How does a small protein grip a surface where exposed hydrophobic side chains lie beside an acidic loop and scattered positive charges? It has to cover the greasy parts while giving polar groups either partners or access to water. That is the problem posed by a putative pre-16S rRNA nuclease from unclassified Spirochaetota.

Target sequence: MSACYTNREVYTMPDDVIYHGRYVGIDVGDSRVGVSISDENKTIAFPLAVIERENNSYGFNQIKKLLNEKTIDAFVVGLPVRSDGTLGKQGEKVKKYFNSLKEYFNVEVISWDERYTTVIAKKSLLETRSKLEKRKKAVDDIAAQIILQSYLDHINKK

Starting minibinder, 87 residues: MSYLERLAREALIGADIAILFEVNGTTYFAAIDKDEDGEASDFNLVYKDSDGKVVVEPLPSSLELLIMMLEALKEKGIIKDYEIEYN

Co-folded model of the target and the binder:
Amino acid sequence: MSACYTNREVYTMPDDVIYHGRYVGIDVGDSRVGVSISDENKTIAFPLAVIERENNSYGFNQIKKLLNEKTIDAFVVGLPVRSDGTLGKQGEKVKKYFNSLKEYFNVEVISWDERYTTVIAKKSLLETRSKLEKRKKAVDDIAAQIILQSYLDHINKK
Amino acid sequence: MSYLERLAREALIGADIAILFEVNGTTYFAAIDKDEDGEASDFNLVYKDSDGKVVVEPLPSSLELLIMMLEALKEKGIIKDYEIEYN
């Protein structure tokens, strides 16, 4: 944890190429995991995939394939904090996933309080003129993007 | 013109749907092709990174999802607007 993200540290790849790492957003569900990734400029989050968990090892291997050797600066995992500030059952499940993810990838993992993700973005998605079947899939597909975009907005603007 | 830049340009020219937007002075192009059934299936994002190199990223997305994302970015003021072209 402490090795990665000092205010002056940028890890570069060897040779003359400077690779800028990506942030990866994670939305942990009961049976599926949403994955998003930042652009190289760390300004926009894009939805990447929704994968089956099966077990964590299978899911992590699928995430590794999706990332395709890109340099990752951190995972950003949405943490469903209740309005009273407690984690509840879902929050505890996510915390376990968080620890497993950190261990598997050996990369910084950031918990991001989902209260920072805007309810307005979810409402806008639900209120689009797009129809019901596409809406259900779109909500699953975009959840990780909303989480990561909220984090990117926070670190880029304040 | 580099090989990657030529590929990006060819993808945009041949796209069934193209979406253009700008963030912090960087232009992003989404090139979307349709499959044999007329469904949007191949999504590629093209932009320049901070070093000025062209990036082409395949995105497993739907047109509806991309539009919803862009509307959210517009509502937040991250982008001013976006343009869609259908061919």
């Amino acid at each position: 944890m402490s090795a990665c993200y000092t205010n002056r540290e940028v890890y570069t790849m060897p040779d003359d190429v400077i690779y800028h790492g990506r942030y990866v957003g994670i939305d942990v569900g009961d049976s599926r995991v949403g994955v998003s990734i930042s652009d190289e400029n760390k300004t926009i989050a894009f939805p990447l995939a929704v994968i089956e968990r099966e077990n964590n090892s299978y899911g992590f291997n699928q995430i590794k394939k999706l990332l395709n050797e890109k340099t990752i600066d951190a995972f950003v995992v949405g943490l469903p904090v209740r309005s009273d500030g407690t984690l509840g059952k879902q929050g505890e499940k996510v915390k376990k996933y968080f620890n497993s993810l950190k261990e598997y990838f050996n990369v910084e993992v950031i918990s991001w309080d989902e209260r920072y993700t805007t309810v307005i973005a979810k409402k806008s998605l639900l209120e689009t003129r797009s129809k019901l079947e596409k809406r259900k899939k779109a909500v699953d597909d975009i959840a990780a993007q909303i989480i990561l975009q909220s984090y990117l907005d926070h670190i880029n603007k304040k | 013109m580099s090989y990657l830049e030529r590929l990006a340009r060819e993808a945009l020219i041949g796209a069934d749907i193209a979406i253009l937007f700008e963030v912090n002075g960087t232009t992003y192009f989404a090139a979307i092709d349709k499959d044999e059934d007329g469904e949007a299936s191949d999504f590629n994002l093209v932009y320049k990174d901070s070093d000025g190199k062209v990036v082409v990223e395949p995105l497993p997305s739907s047109l509806e999802l991309l539009i919803m994302m862009l509307e959210a970015l517009k509502e937040k003021g991250i982008i001013k607007d976006y343009e869609i072209e259908y061919n």

Every structure and every effect on binding described here comes from computation, not experiment. Each candidate is compared with the parent sequence, the best design so far, which is replaced only by one that ranks higher. Residues belong to the binder unless assigned to the target.

What happens when Y47->F, E57->T, L65->S and K76->Q are made together?

The candidate ranks lower. In the parent sequence, Y47 on strand 3 hydrogen-bonds to the backbone of target E40, and E57 on strand 4 pairs with target R22. On helix 2, L65 rests against target A138, D141 and I142, while K76 pairs with target D153. The mutations remove a hydroxyl, two charges and a hydrophobic contact, but the complex cannot be modelled reliably and no single loss can be blamed.

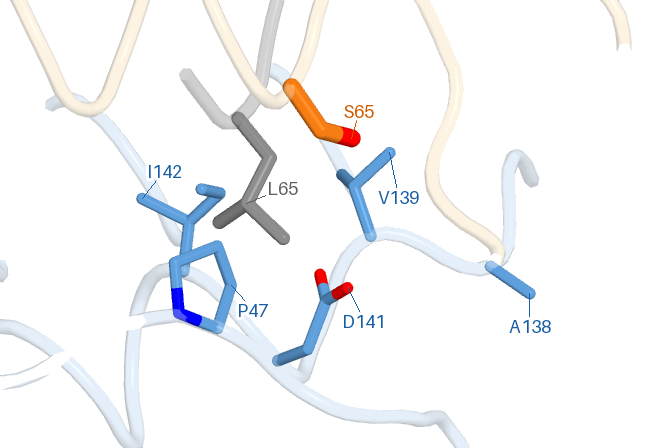
L65->S near target P47, A138, D141 and I142, with the old side chain gray, the new one orange and target residues blue. The close-ups each come from a single predicted structure, whose polar contacts are dashed; a bond that most other predictions lack is treated as absent in the text.

How do E57->M on strand 4 and M68->L on helix 2 fare?

They leave the ranking about level. M57 trades the salt bridge for nonpolar contact with target I37 and F46. M68 lies against target L125, T128, A138 and I142, whereas L68 only grazes target S124. The binder shifts, and Y47 now hydrogen-bonds to target R22, so gains may offset losses.

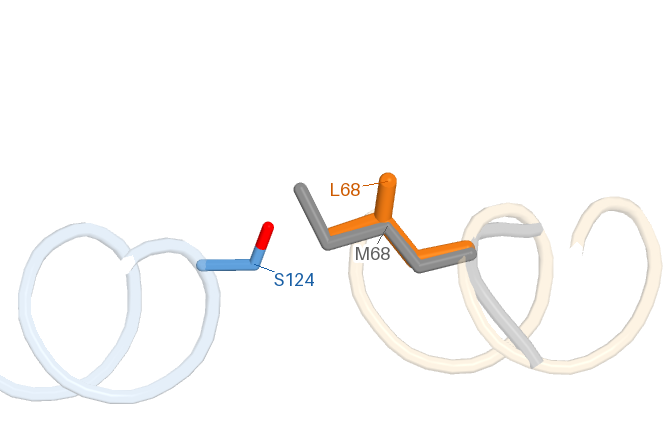
M68->L beside target S124, with the old binder superimposed on the new pose.

What about F21->H, V23->A, L59->E and E64->Y?

This candidate comes out far behind in the prediction, with no dependable placement. In the parent sequence, F21 and V23 on strand 1 cover target I44, loop residue L59 meets target F46, and E64 on helix 2 hardly reaches the target. Less hydrophobic cover for those two target residues is a plausible cause, though the mutations are not separated.

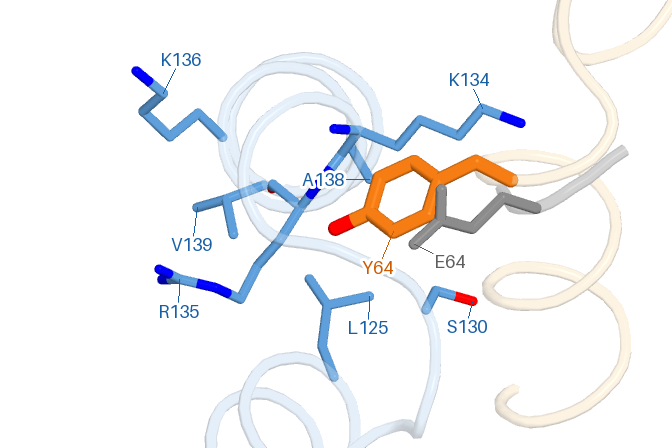
E64->Y, overlaid on the earlier pose, near target S130, K134 and R135.

What does M68->G do alone?

It ranks about the same. Glycine gives up methionine's packing and keeps only glancing contact with target S124, T128 and I142. A side chain can evidently touch several residues yet add little to predicted binding.

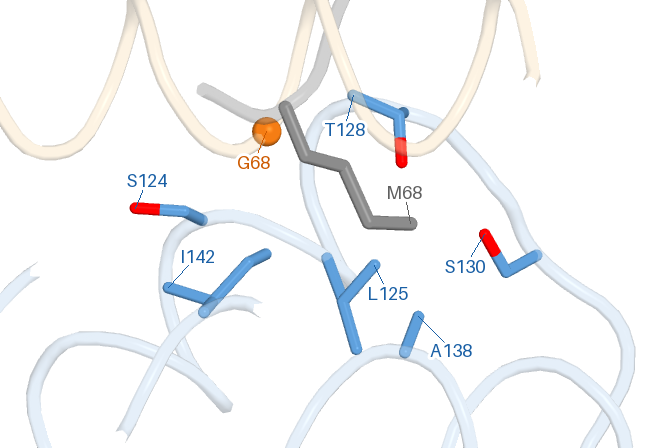
M68->G among target S124, L125, T128 and I142.

Does L59->Q, in the loop after strand 4, change anything?

Predicted binding is essentially unchanged. Glutamine lies against target F46 as leucine does, and F43 joins it there while a few contacts elsewhere disappear. The position seems to tolerate a neutral polar side chain.

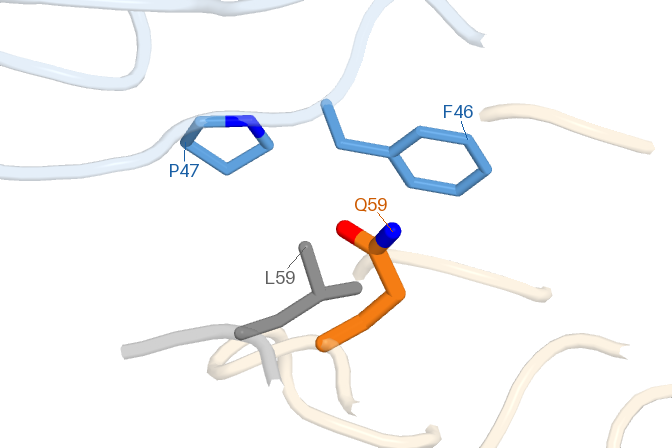
L59->Q next to target F46 and P47.

How does M69->E on helix 2 compare?

It is predicted to bind more weakly. M69 sits against target F46 and Q145, and with glutamate no trustworthy arrangement emerges. The likely cost is stripping water from a charged group at a spot suited to a flexible, nonpolar one.

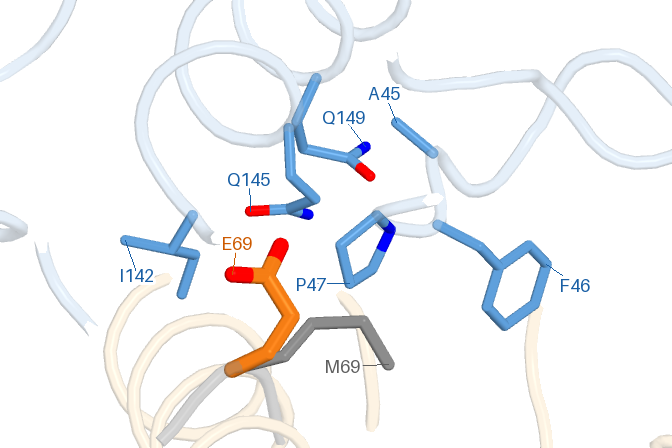
M69->E, overlaid on the earlier pose, near target F46, P47 and Q145.

And A72->N, one turn along that helix?

The candidate ranks higher and becomes the parent sequence. Alanine has no consistent target contact, while asparagine just brushes target Q145; elsewhere, D51 meets target I18. An amide may suit this polar neighborhood, but such light contacts do not fully explain the gain.

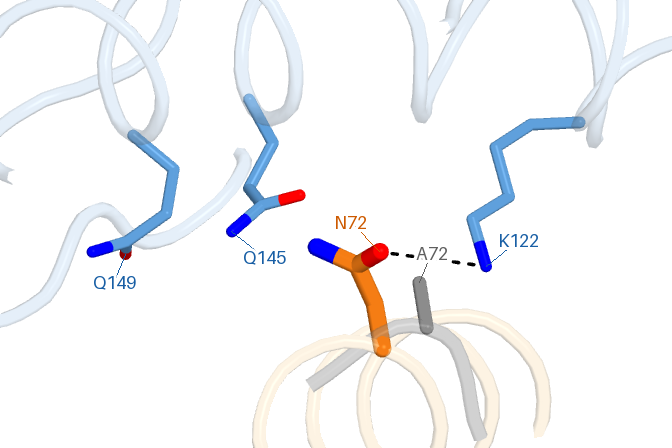
A72->N with target K122, Q145 and Q149.

What follows from Y28->W on strand 2?

It comes out behind in the prediction. Tyrosine hydrogen-bonds to target D39 and T43. Tryptophan spreads across target D39, I44 and F46 but makes neither bond, and D51 loses its contact with target I18. Here, extra surface apparently fails to repay the lost hydroxyl.

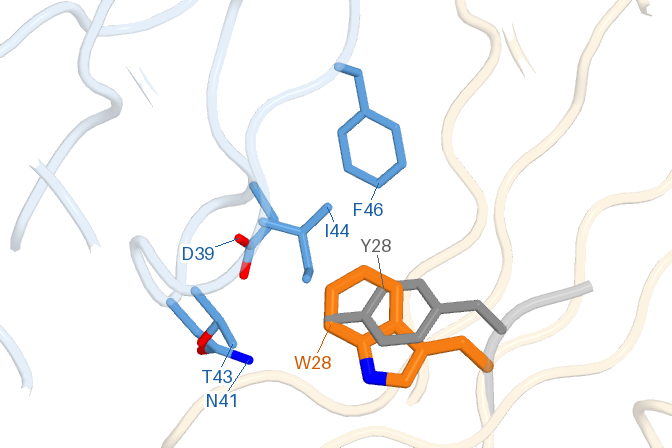
Y28->W among target D39, T43, I44 and F46.

What if E57->R reverses a charge on strand 4?

The candidate ranks far lower. E57 forms a salt bridge with target R22, although it also lies near the like charge of target E40. The arginine variant cannot be placed with confidence. Since the earlier candidate carrying methionine here holds level without the bridge, repulsion from target R22 or poor fit is a likelier cause than losing the bridge alone.

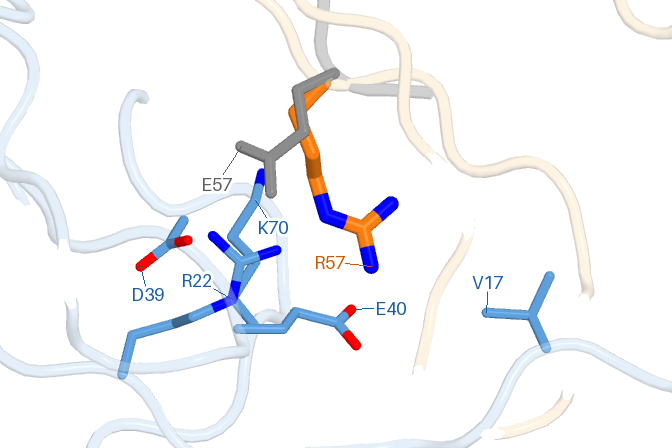
E57->R, overlaid on the earlier pose, near target R22, E40 and K70.

How do Y28->E and V55->W work as a pair?

They are predicted to make binding much weaker, and the binder's position becomes uncertain. Glutamate would put a negative charge where tyrosine hydrogen-bonds to acidic target D39. On strand 4, tryptophan adds bulk where V55 touches target E40. Either could contribute.

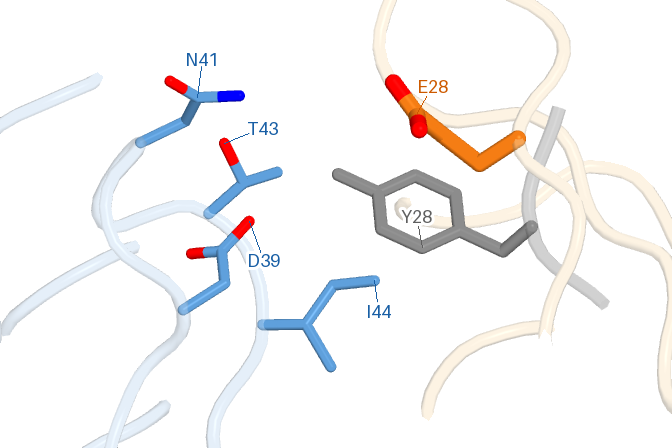
Y28->E beside target D39, N41, T43 and I44.

Where do Y28->L and E64->A leave the design?

Far behind in the prediction, again without a reliable complex. E64 has no lasting target contact, so suspicion falls on leucine, which cannot reproduce tyrosine's hydrogen bonds to target D39 and T43. That fits the other replacements of Y28, though an effect of E64->A is not excluded.

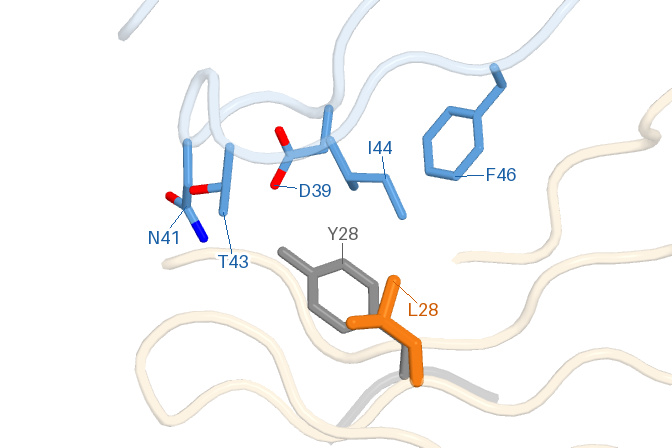
Y28->L near target D39, T43, I44 and F46.

What is the effect of D49->N on strand 3?

This candidate is predicted to bind more tightly, and the mutation is carried forward. Aspartate holds a negative charge close to target E40. Asparagine, similar in shape but neutral, hydrogen-bonds to that glutamate and touches target H20, probably turning repulsion into attraction. N72 also gains a hydrogen bond to target S124.

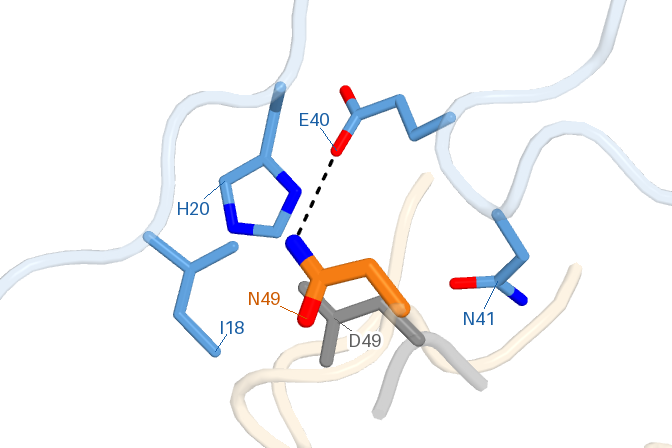
D49->N with target H20, E40 and N41.

What comes of combining V23->F, V46->I, N49->D and M69->V?

The combination ranks far lower and yields no convincing pose. N49->D restores the charge beside target E40. Valine is shorter than M69 and less suited to a helix, so it may not reach target F46 and Q145. V23 contacts target I44 and V46 has no steady partner, but the effects of replacing them cannot be disentangled here.

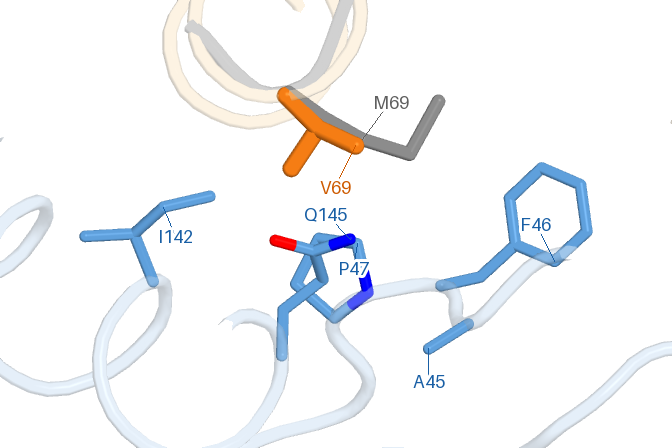
M69->V, overlaid on the earlier pose, near target F46, I142 and Q145.

How does the set V23->A, N24->D, P58->E and K76->R fare?

It comes out ahead in the prediction, and all four enter the parent sequence. R76 keeps lysine's salt bridge to target D153, adding a hydrogen bond to target S150 and contact with target A121. A23 still touches target I44, loop residue D24 skims target T43 and K158, and E58 on strand 4 finds no regular partner. Arginine's broad, hydrogen-bonding head group offers the most visible explanation, but no candidate isolates it.

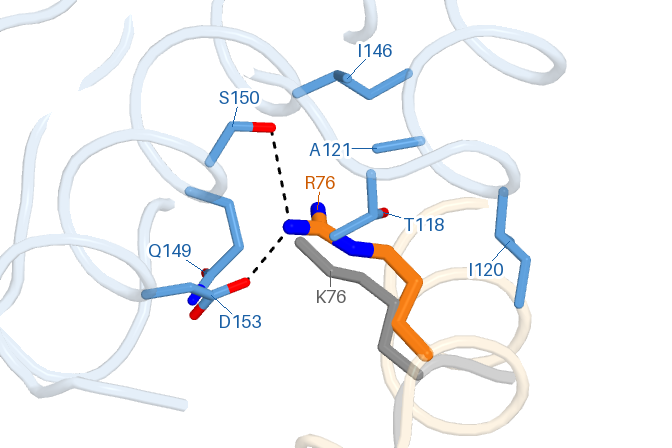
K76->R among target A121, S150 and D153.

What do A23->F and V55->K do together?

The candidate ranks higher, and both are kept. Alanine reaches only target I44, whereas phenylalanine also covers target T43 and Q149. K55 preserves valine's contact with target E40 and adds a salt bridge. The binder shifts: Y47 and N49 hydrogen-bond to target N41, while Y28 lets go of target D39. Fuller packing and complementary charge may both help. F23 also occurs in an earlier, much lower-ranked candidate, a reminder that a group's outcome is no verdict on each member.

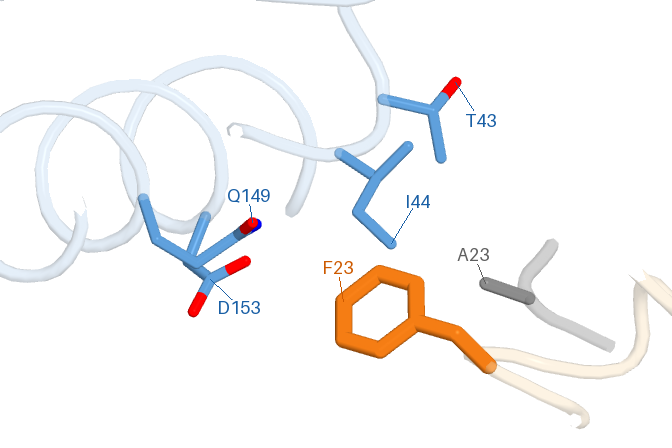
A23->F with target T43, I44, Q149 and D153.

Which design is best overall?

This last candidate, which ranks far higher than the start and has a confidently modelled interface. It carries V23->F, N24->D, D49->N, V55->K, P58->E, A72->N and K76->R.

Final sequence: MSYLERLAREALIGADIAILFEFDGTTYFAAIDKDEDGEASDFNLVYKNSDGKVKVEELPSSLELLIMMLENLKERGIIKDYEIEYN

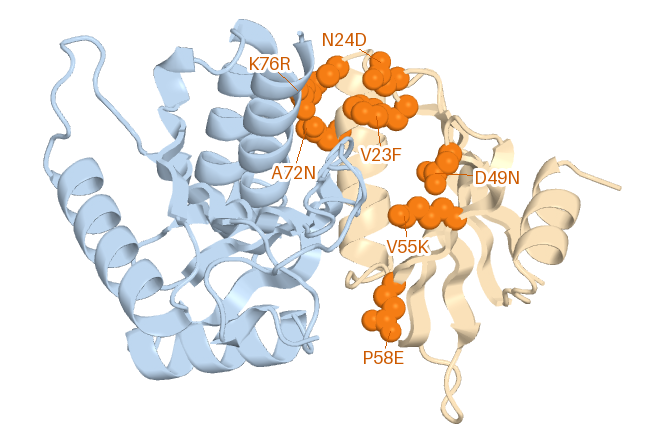
The final complex, with the target pale blue, the binder pale orange and side chains that differ from the start as orange spheres.

So what does this target want from a binder?

The predictions favor hydrophobic cover over target I44 and F46, supplied by aromatic F21, F23 and Y28 along with L45, L59, L66 and M69. Tyrosine is preferred at 28 among the residues tried, although its early hydrogen bonds are absent from the final model. Positions 59 and 68 appear more forgiving.

Around target E40 and N41, they favor neutral hydrogen-bonding groups at 47 and 49 and, as part of a pair of mutations, lysine at 55. Acidic E57 and E58 meet target R22 and K70, respectively. On helix 2, an amide at 72 bonds to target S124, and the long R76 ends up against target I120 and A121 without its earlier salt bridge.

The predictions argue against a negative charge at 49 or 69, arginine at 57, and combinations that thin the hydrophobic cover.